# Mutating a minibinder against a bacterial carrier domain

The target was a bacterial carrier domain-containing protein, possibly one domain of a longer chain. Its largely helical binding site combined a hydrophobic patch with a mostly acidic rim.

Target sequence: MTIEEKITLIAETLDTDQDNIKPDAELKSIEEWDSMGVISTIAMLDRKFGKILSAEQIEELKTVQDILNLMI

Starting binder, 80 residues: PSPEERDDREFLEVLREAIESGDPREHFGEVMRYLRRYKKRHGIDESIIDMGGDYYLEGREEELREFYAYLAEEVEETLQ

This is the structural model for those sequences.
């Protein structure tokens, strides 16, 4: 999966404009990164990439790049 | 119908499929995308959303199905 495809998937998961999803963007700056956005992203990583995140790993997510690094 | 009403109707269809699915966790992402838009239009108690998230994370599939059923009843009432 290309980086562009991953960015599209993150934007779809958060139901936000792709322009808001740049690798260096801070997640806390994205309006849709709220409790719903967090759980939706966790679900996406689980279902699409087989990644099950611990509470500590969830708290370590600070930028879009941190999500991209898990989309392998 | 208006775009908003159409989206509510689509949400109801998604919820009905999720309720009947052999794998309700697979539908969670799609349900949450429709729920976000639904919440903006009509409001919904945040504690209900948190409960559904907990059901998903804890693998409580029957409770997750009940969460979808609760949402479906809410959407049906909105569409009346």

Target Met36, Ile39, Ala43 and Met44 formed the patch, bordered by target Glu12, Asp15, Glu32, Asp34, Asp46 and the basic Arg47. The binder met this surface mainly through helices 2 and 3.

Nothing was measured: all structures and effects on binding were computed predictions. Each candidate was made from, and compared with, the incumbent, the best design so far. Below, residues belong to the binder unless marked as the target's.

## 1. E26D and Y56M

Glu26 in helix 2 formed a salt bridge with target Arg47, while Tyr56 in helix 3 touched target Ala43 and hydrogen-bonded to target Asp46. With E26D and Y56M, the binder was predicted to grip far better, and it became the incumbent.

Asp26 kept the bridge, Met56 lay against target Ala43 and Arg47, and Arg25 also settled against that arginine. Closer packing there may have helped, but neither mutation could be credited alone.

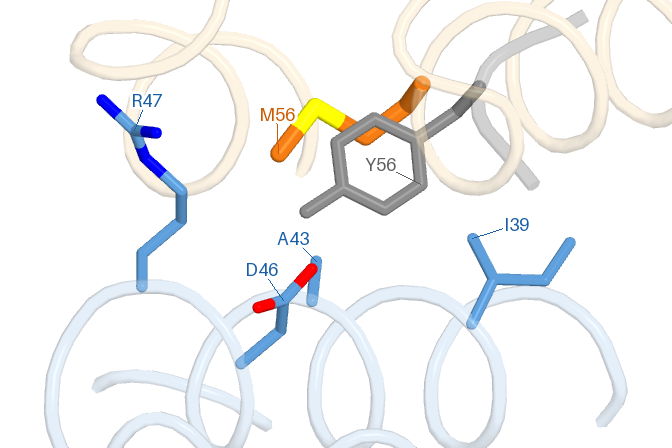
Y56M near target Ile39, Ala43, Asp46 and Arg47, with the old side chain gray, the new orange and target residues blue. In every panel, a dashed line is a polar contact in that particular model; the text follows the consensus of the predictions, so the two can differ.

## 2. K39E

Lys39 in helix 2 only grazed target Met36. For the K39E variant, predicted affinity declined. Glu39 rested more fully on that methionine, but negative charge probably suited the acidic surroundings poorly.

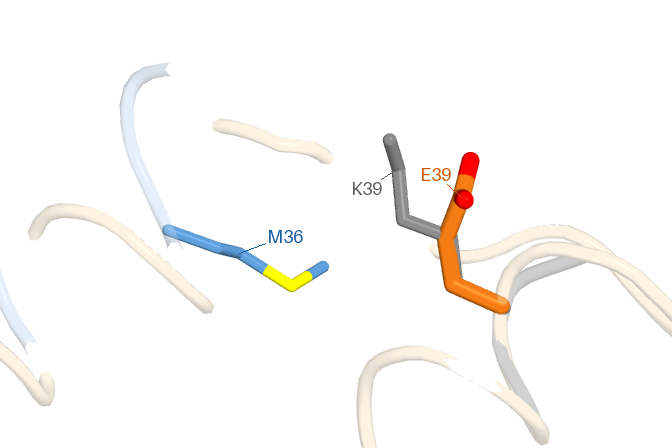
K39E beside target Met36.

## 3. K39V and M56Y

Lys39 brushed target Met36, and Met56 contacted target Ala43 and Arg47. Carrying K39V and M56Y, the binder was greatly impaired in modelled binding.

Val39 made no lasting contact, Tyr56 regained its bond to target Asp46, and Met32 lost target Met36. Removing the lysine may have cost electrostatic attraction, though the two mutations were not separated.

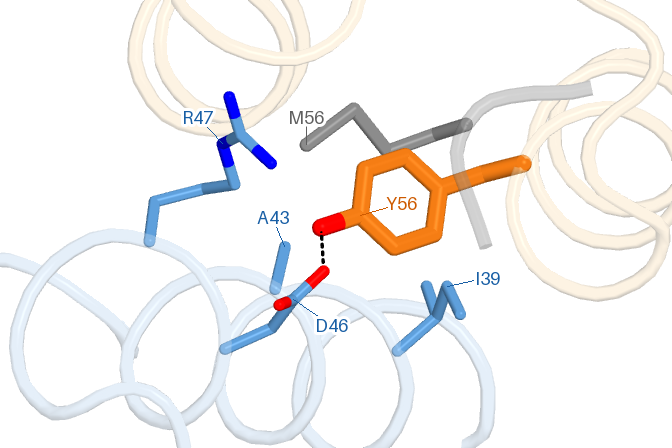
M56Y near target Ile39, Ala43, Asp46 and Arg47.

## 4. R25E and D26Q

In helix 2, Arg25 lay against target Arg47 despite their like charges, and Asp26 bridged to it. With R25E and D26Q in place, predictions suggested poorer binding.

Glu25 took over the bridge, but Gln26 scarcely reached the arginine and Met56 lost it. Relocating the charge pair apparently did not repay the lost packing.

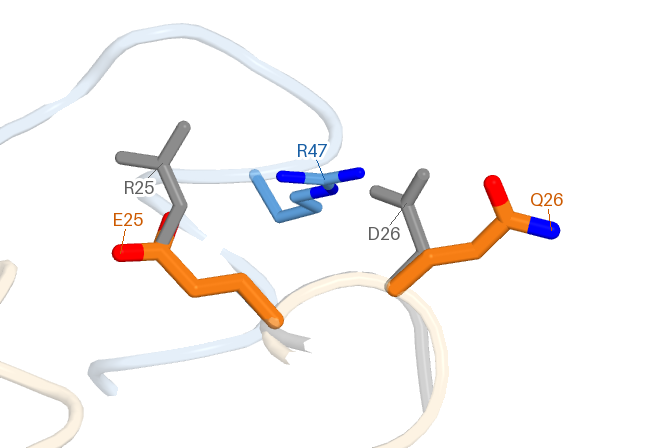
R25E and D26Q around target Arg47.

## 5. R37N and G53I

Arg37 in helix 2 paired with target Asp15, and Gly53 in helix 3 skimmed target Ile39. Next to the incumbent, this variant was predicted to bind far worse. It could not be placed reliably, leaving a lost salt bridge and crowding by isoleucine as possible causes.

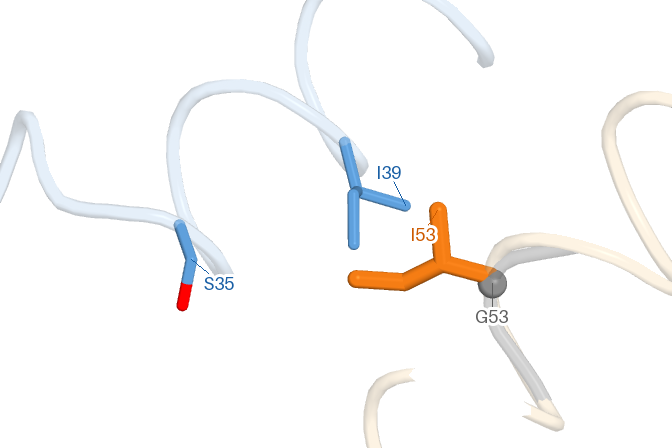
G53I overlaid on the earlier pose, near target Ser35 and Ile39.

## 6. G53S and M56Y

Gly53 sat at the edge of target Ile39, and Met56 touched target Ala43 and Arg47. Once G53S and M56Y were introduced, the design became a tighter predicted binder and the new incumbent.

Tyr56 again hydrogen-bonded to target Asp46, and Leu57 moved from target Ile42 and Ala43 to target Ile39. Ser53 added little contact. Serine may have steadied the helix relative to glycine, but its share was not isolated.

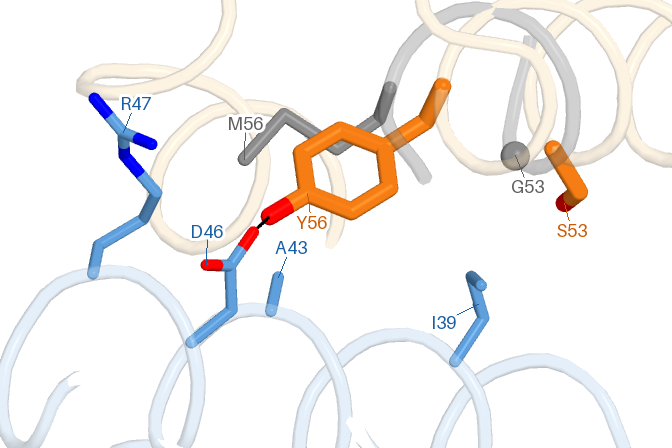
M56Y and G53S near target Ile39, Ala43, Asp46 and Arg47.

## 7. K39L

Lys39 still only brushed target Met36. With K39L, the binder was predicted to grip far worse. Leu39 found no stable partner, while Arg33 gained contacts with target Glu12 and Thr13. These changes did not explain the drop, but lost positive charge would fit the glutamate, valine and leucine results alike.

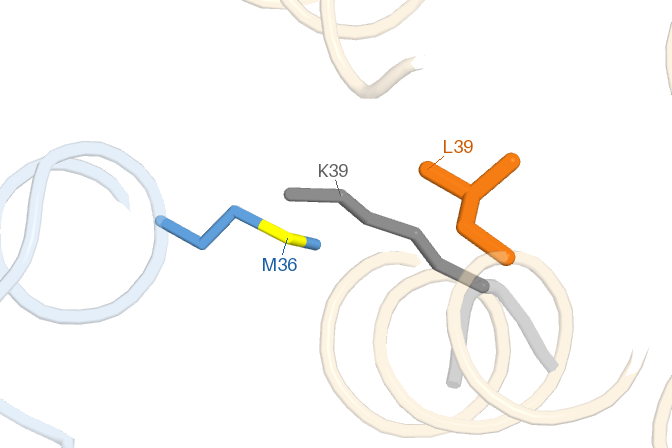
K39L beside target Met36.

## 8. F28G and R36G

In helix 2, Phe28 rested on target Ile39. Arg36 bridged to target Asp34, hydrogen-bonded to the backbone of target Glu32, and lay against target Glu32 and Met36. For the double glycine variant, predicted affinity declined steeply. No dependable complex emerged; the glycines probably both stripped contacts and loosened the helix.

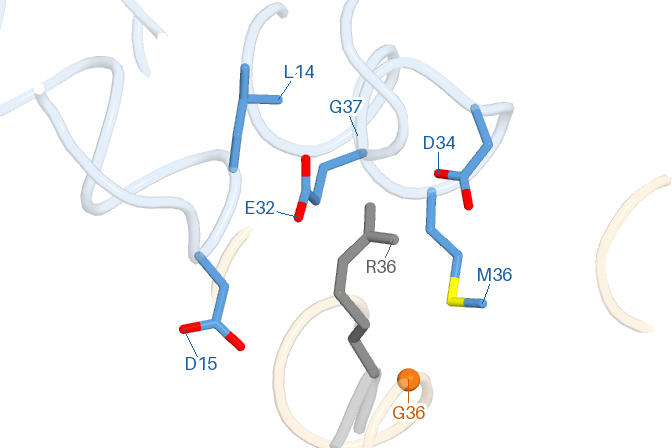
R36G near target Glu32, Asp34 and Met36.

## 9. R36Q

Arg36 engaged target Glu32, Asp34 and Met36. Carrying R36Q alone, the binder was severely impaired in computed binding. Gln36 kept only the methionine contact, suggesting that arginine's charge and reach both mattered.

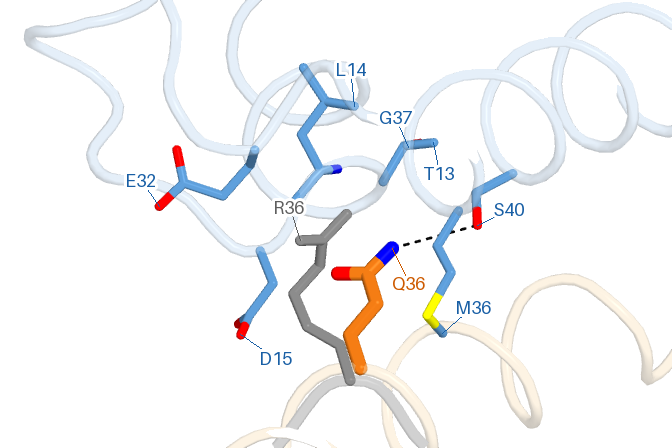
R36Q near target Asp15, Glu32 and Met36.

## 10. R33N

Arg33 in helix 2 leaned on target Asp15. With R33N in place, the binder was expected to bind worse. Asn33 hydrogen-bonded to the backbone of target Glu12, which apparently did not replace a long, positive side chain near the acidic rim.

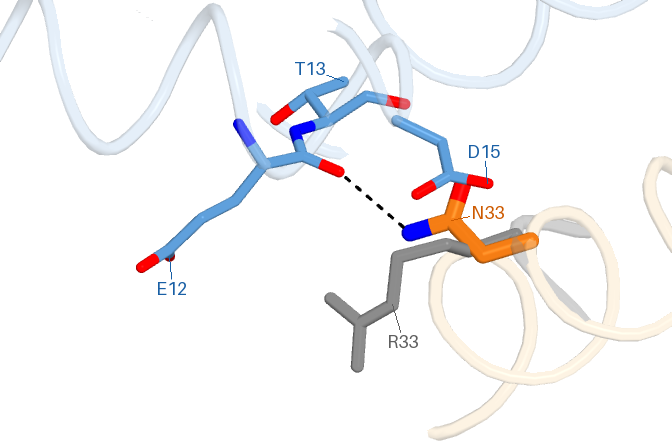
R33N near target Glu12, Thr13 and Asp15.

## 11. G29V

Gly29 in helix 2 had no consistent target contact. Next to the incumbent, the G29V variant was predicted to bind better, and it was carried forward.

Val29 nestled against target Thr13, Ala43 and Met44, while Arg33 switched from target Asp15 to target Glu12. The compact hydrophobic side chain likely filled a gap over the patch.

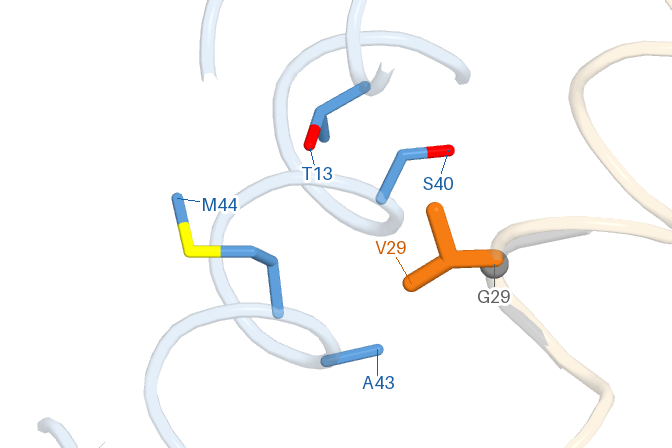
G29V among target Thr13, Ser40, Ala43 and Met44.

## 12. R33D and R36H

Arg33 bonded to the backbone of target Glu12, and Arg36 held target Glu32, Asp34 and Met36. Once both were mutated, the design became a much weaker predicted binder.

Asp33 made only glancing contacts. His36 hydrogen-bonded to target Thr13 and Ser40 but lacked the salt bridge. The new bonds probably could not offset a more negative face opposite target acids.

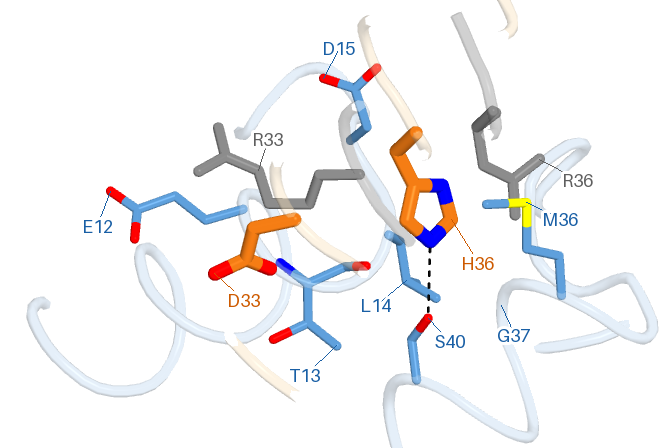
R36H and R33D near target Glu12, Thr13, Asp15, Met36 and Ser40.

## 13. R33H and I49Y

Arg33 contacted target Glu12, and Ile49 in helix 3 pressed against target Met36. With R33H and I49Y, the modelled grip was far worse.

His33 bonded to the backbone of target Glu12 and Thr13, but Tyr49 had no stable contact. Lost charge, poorer cover of the methionine, or both may have been responsible.

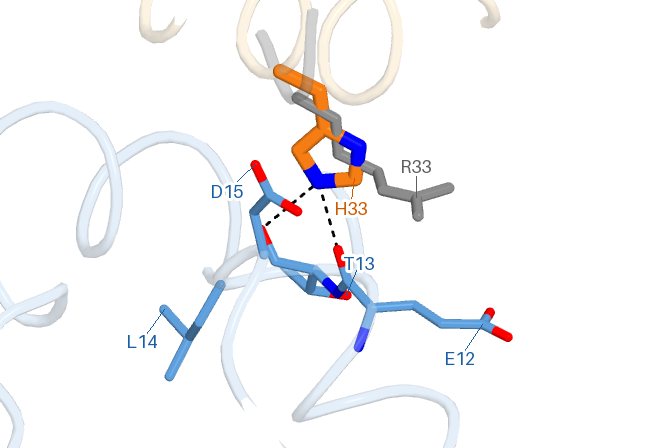
R33H near target Glu12, Thr13, Leu14 and Asp15.

## 14. R36H and S53L

Arg36 held target Glu32, Asp34 and Met36, while Ser53 grazed target Ile39. For this variant, computed affinity fell sharply.

The binder shifted, with Leu53 reaching target Ile39 and Ile42 and His36 retaining only target Met36. Added hydrophobic contact seemingly could not replace the arginine's polar bonds.

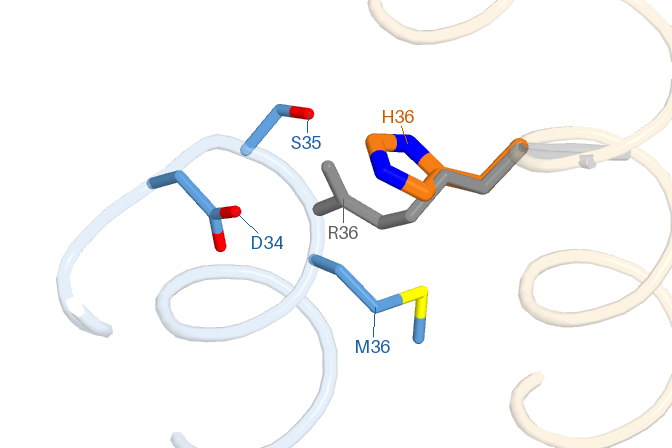
R36H near target Asp34, Ser35 and Met36, with the old binder overlaid on the new pose.

## 15. R25M and R37Y

Arg25 lay along target Arg47, and Arg37 bridged to target Asp15. Carrying R25M and R37Y, the binder was heavily impaired in predicted binding.

Met25 hardly reached its neighbor, and Tyr37 replaced the salt bridge with a hydrogen bond. Either the reduced packing or the missing charge could have contributed.

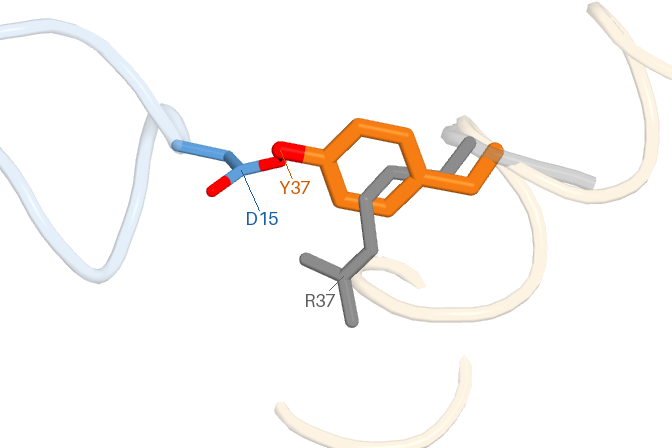
R37Y beside target Asp15.

## 16. R25N and V29F

Arg25 touched target Arg47, and Val29 met target Thr13, Ala43 and Met44. With R25N and V29F in place, the binder was expected to bind far worse.

Phe29 added target Arg47 and Lys48 to its contacts, but Asn25 disengaged and Asp23 lost its bridge to target Arg47. The ring may have been too bulky, though it was not tested alone.

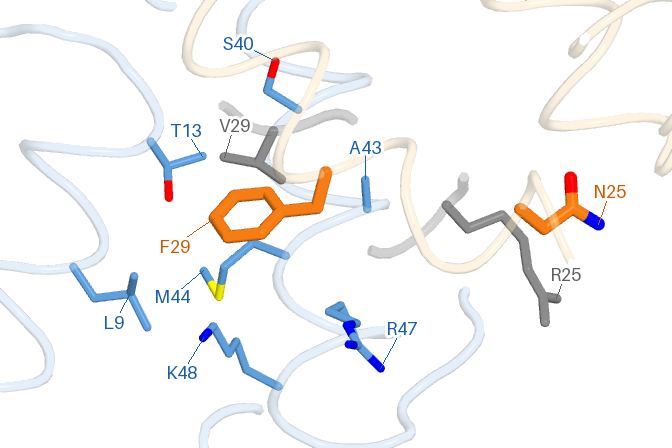
V29F and R25N near target Thr13, Ala43, Met44, Arg47 and Lys48.

## 17. V29K and R36H

Val29 covered target Thr13, Ala43 and Met44, and Arg36 engaged target Glu32, Asp34 and Met36. Next to the incumbent, this variant bound far worse in the prediction. Its placement was uncertain, but burying a lysine while removing the arginine's bonds was plausibly costly.

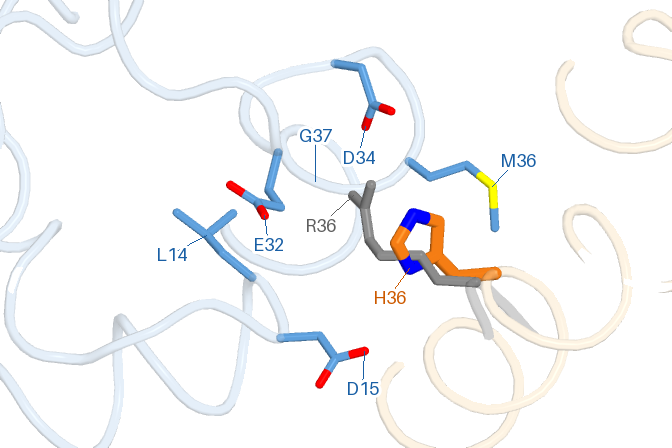
R36H near target Glu32, Asp34 and Met36.

## 18. D26W

Asp26 formed a salt bridge with target Arg47. Once D26W was introduced, the design became a weaker predicted binder.

Trp26 lay against that arginine and made a backbone hydrogen bond to it, but the bridges from positions 23 and 26 disappeared. Charge pairing seemed to suit this spot better than aromatic bulk.

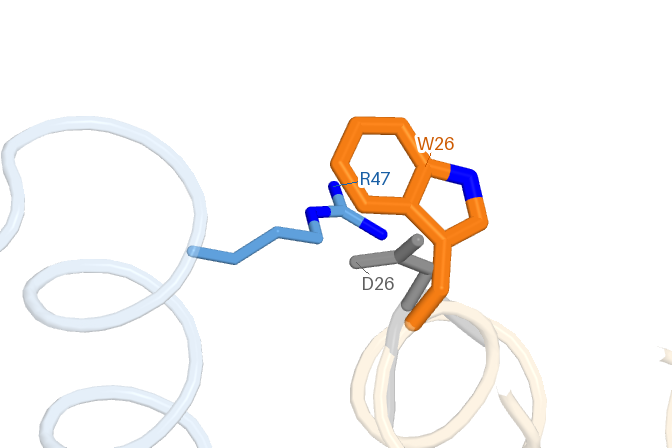
D26W beside target Arg47.

## The best design

Candidate 11 was best overall. It carried E26D, G29V and G53S, with position 56 back to tyrosine, and was predicted to bind far better than the start through a confidently modelled interface.

Final sequence: PSPEERDDREFLEVLREAIESGDPRDHFVEVMRYLRRYKKRHGIDESIIDMGSDYYLEGREEELREFYAYLAEEVEETLQ

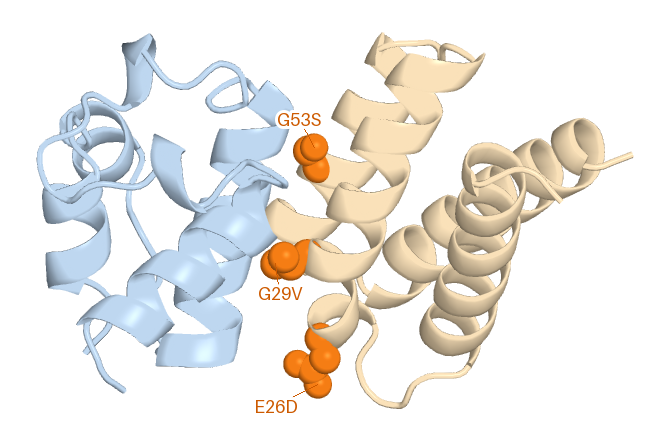
The final complex, with the target pale blue, the binder pale orange and side chains differing from the start as orange spheres.

## What this target wants

The predictions favored positive charge along helix 2, facing the acidic rim. Single mutations supported Arg36, Arg33 and even the lightly touching Lys39. Arg37 paired with target Asp15, though it was only mutated alongside other positions. Around target Arg47, the favored arrangement was acidic Asp23 and Asp26, with Arg25 lying alongside.

Over the patch, the predictions preferred compact, hydrophobic valine at position 29. In the best model, Met32, Leu35 and Ile49 surrounded target Met36, while Phe28, Tyr56 and Leu57 covered target Ile39 and Ala43, and position 53 stayed small.

The predictions argued against trading salt bridges for neutral contacts and, less conclusively because the mutations came in pairs, against bulky or charged residues at 29 and larger ones at 49 or 53. Above all, they favored keeping Arg36.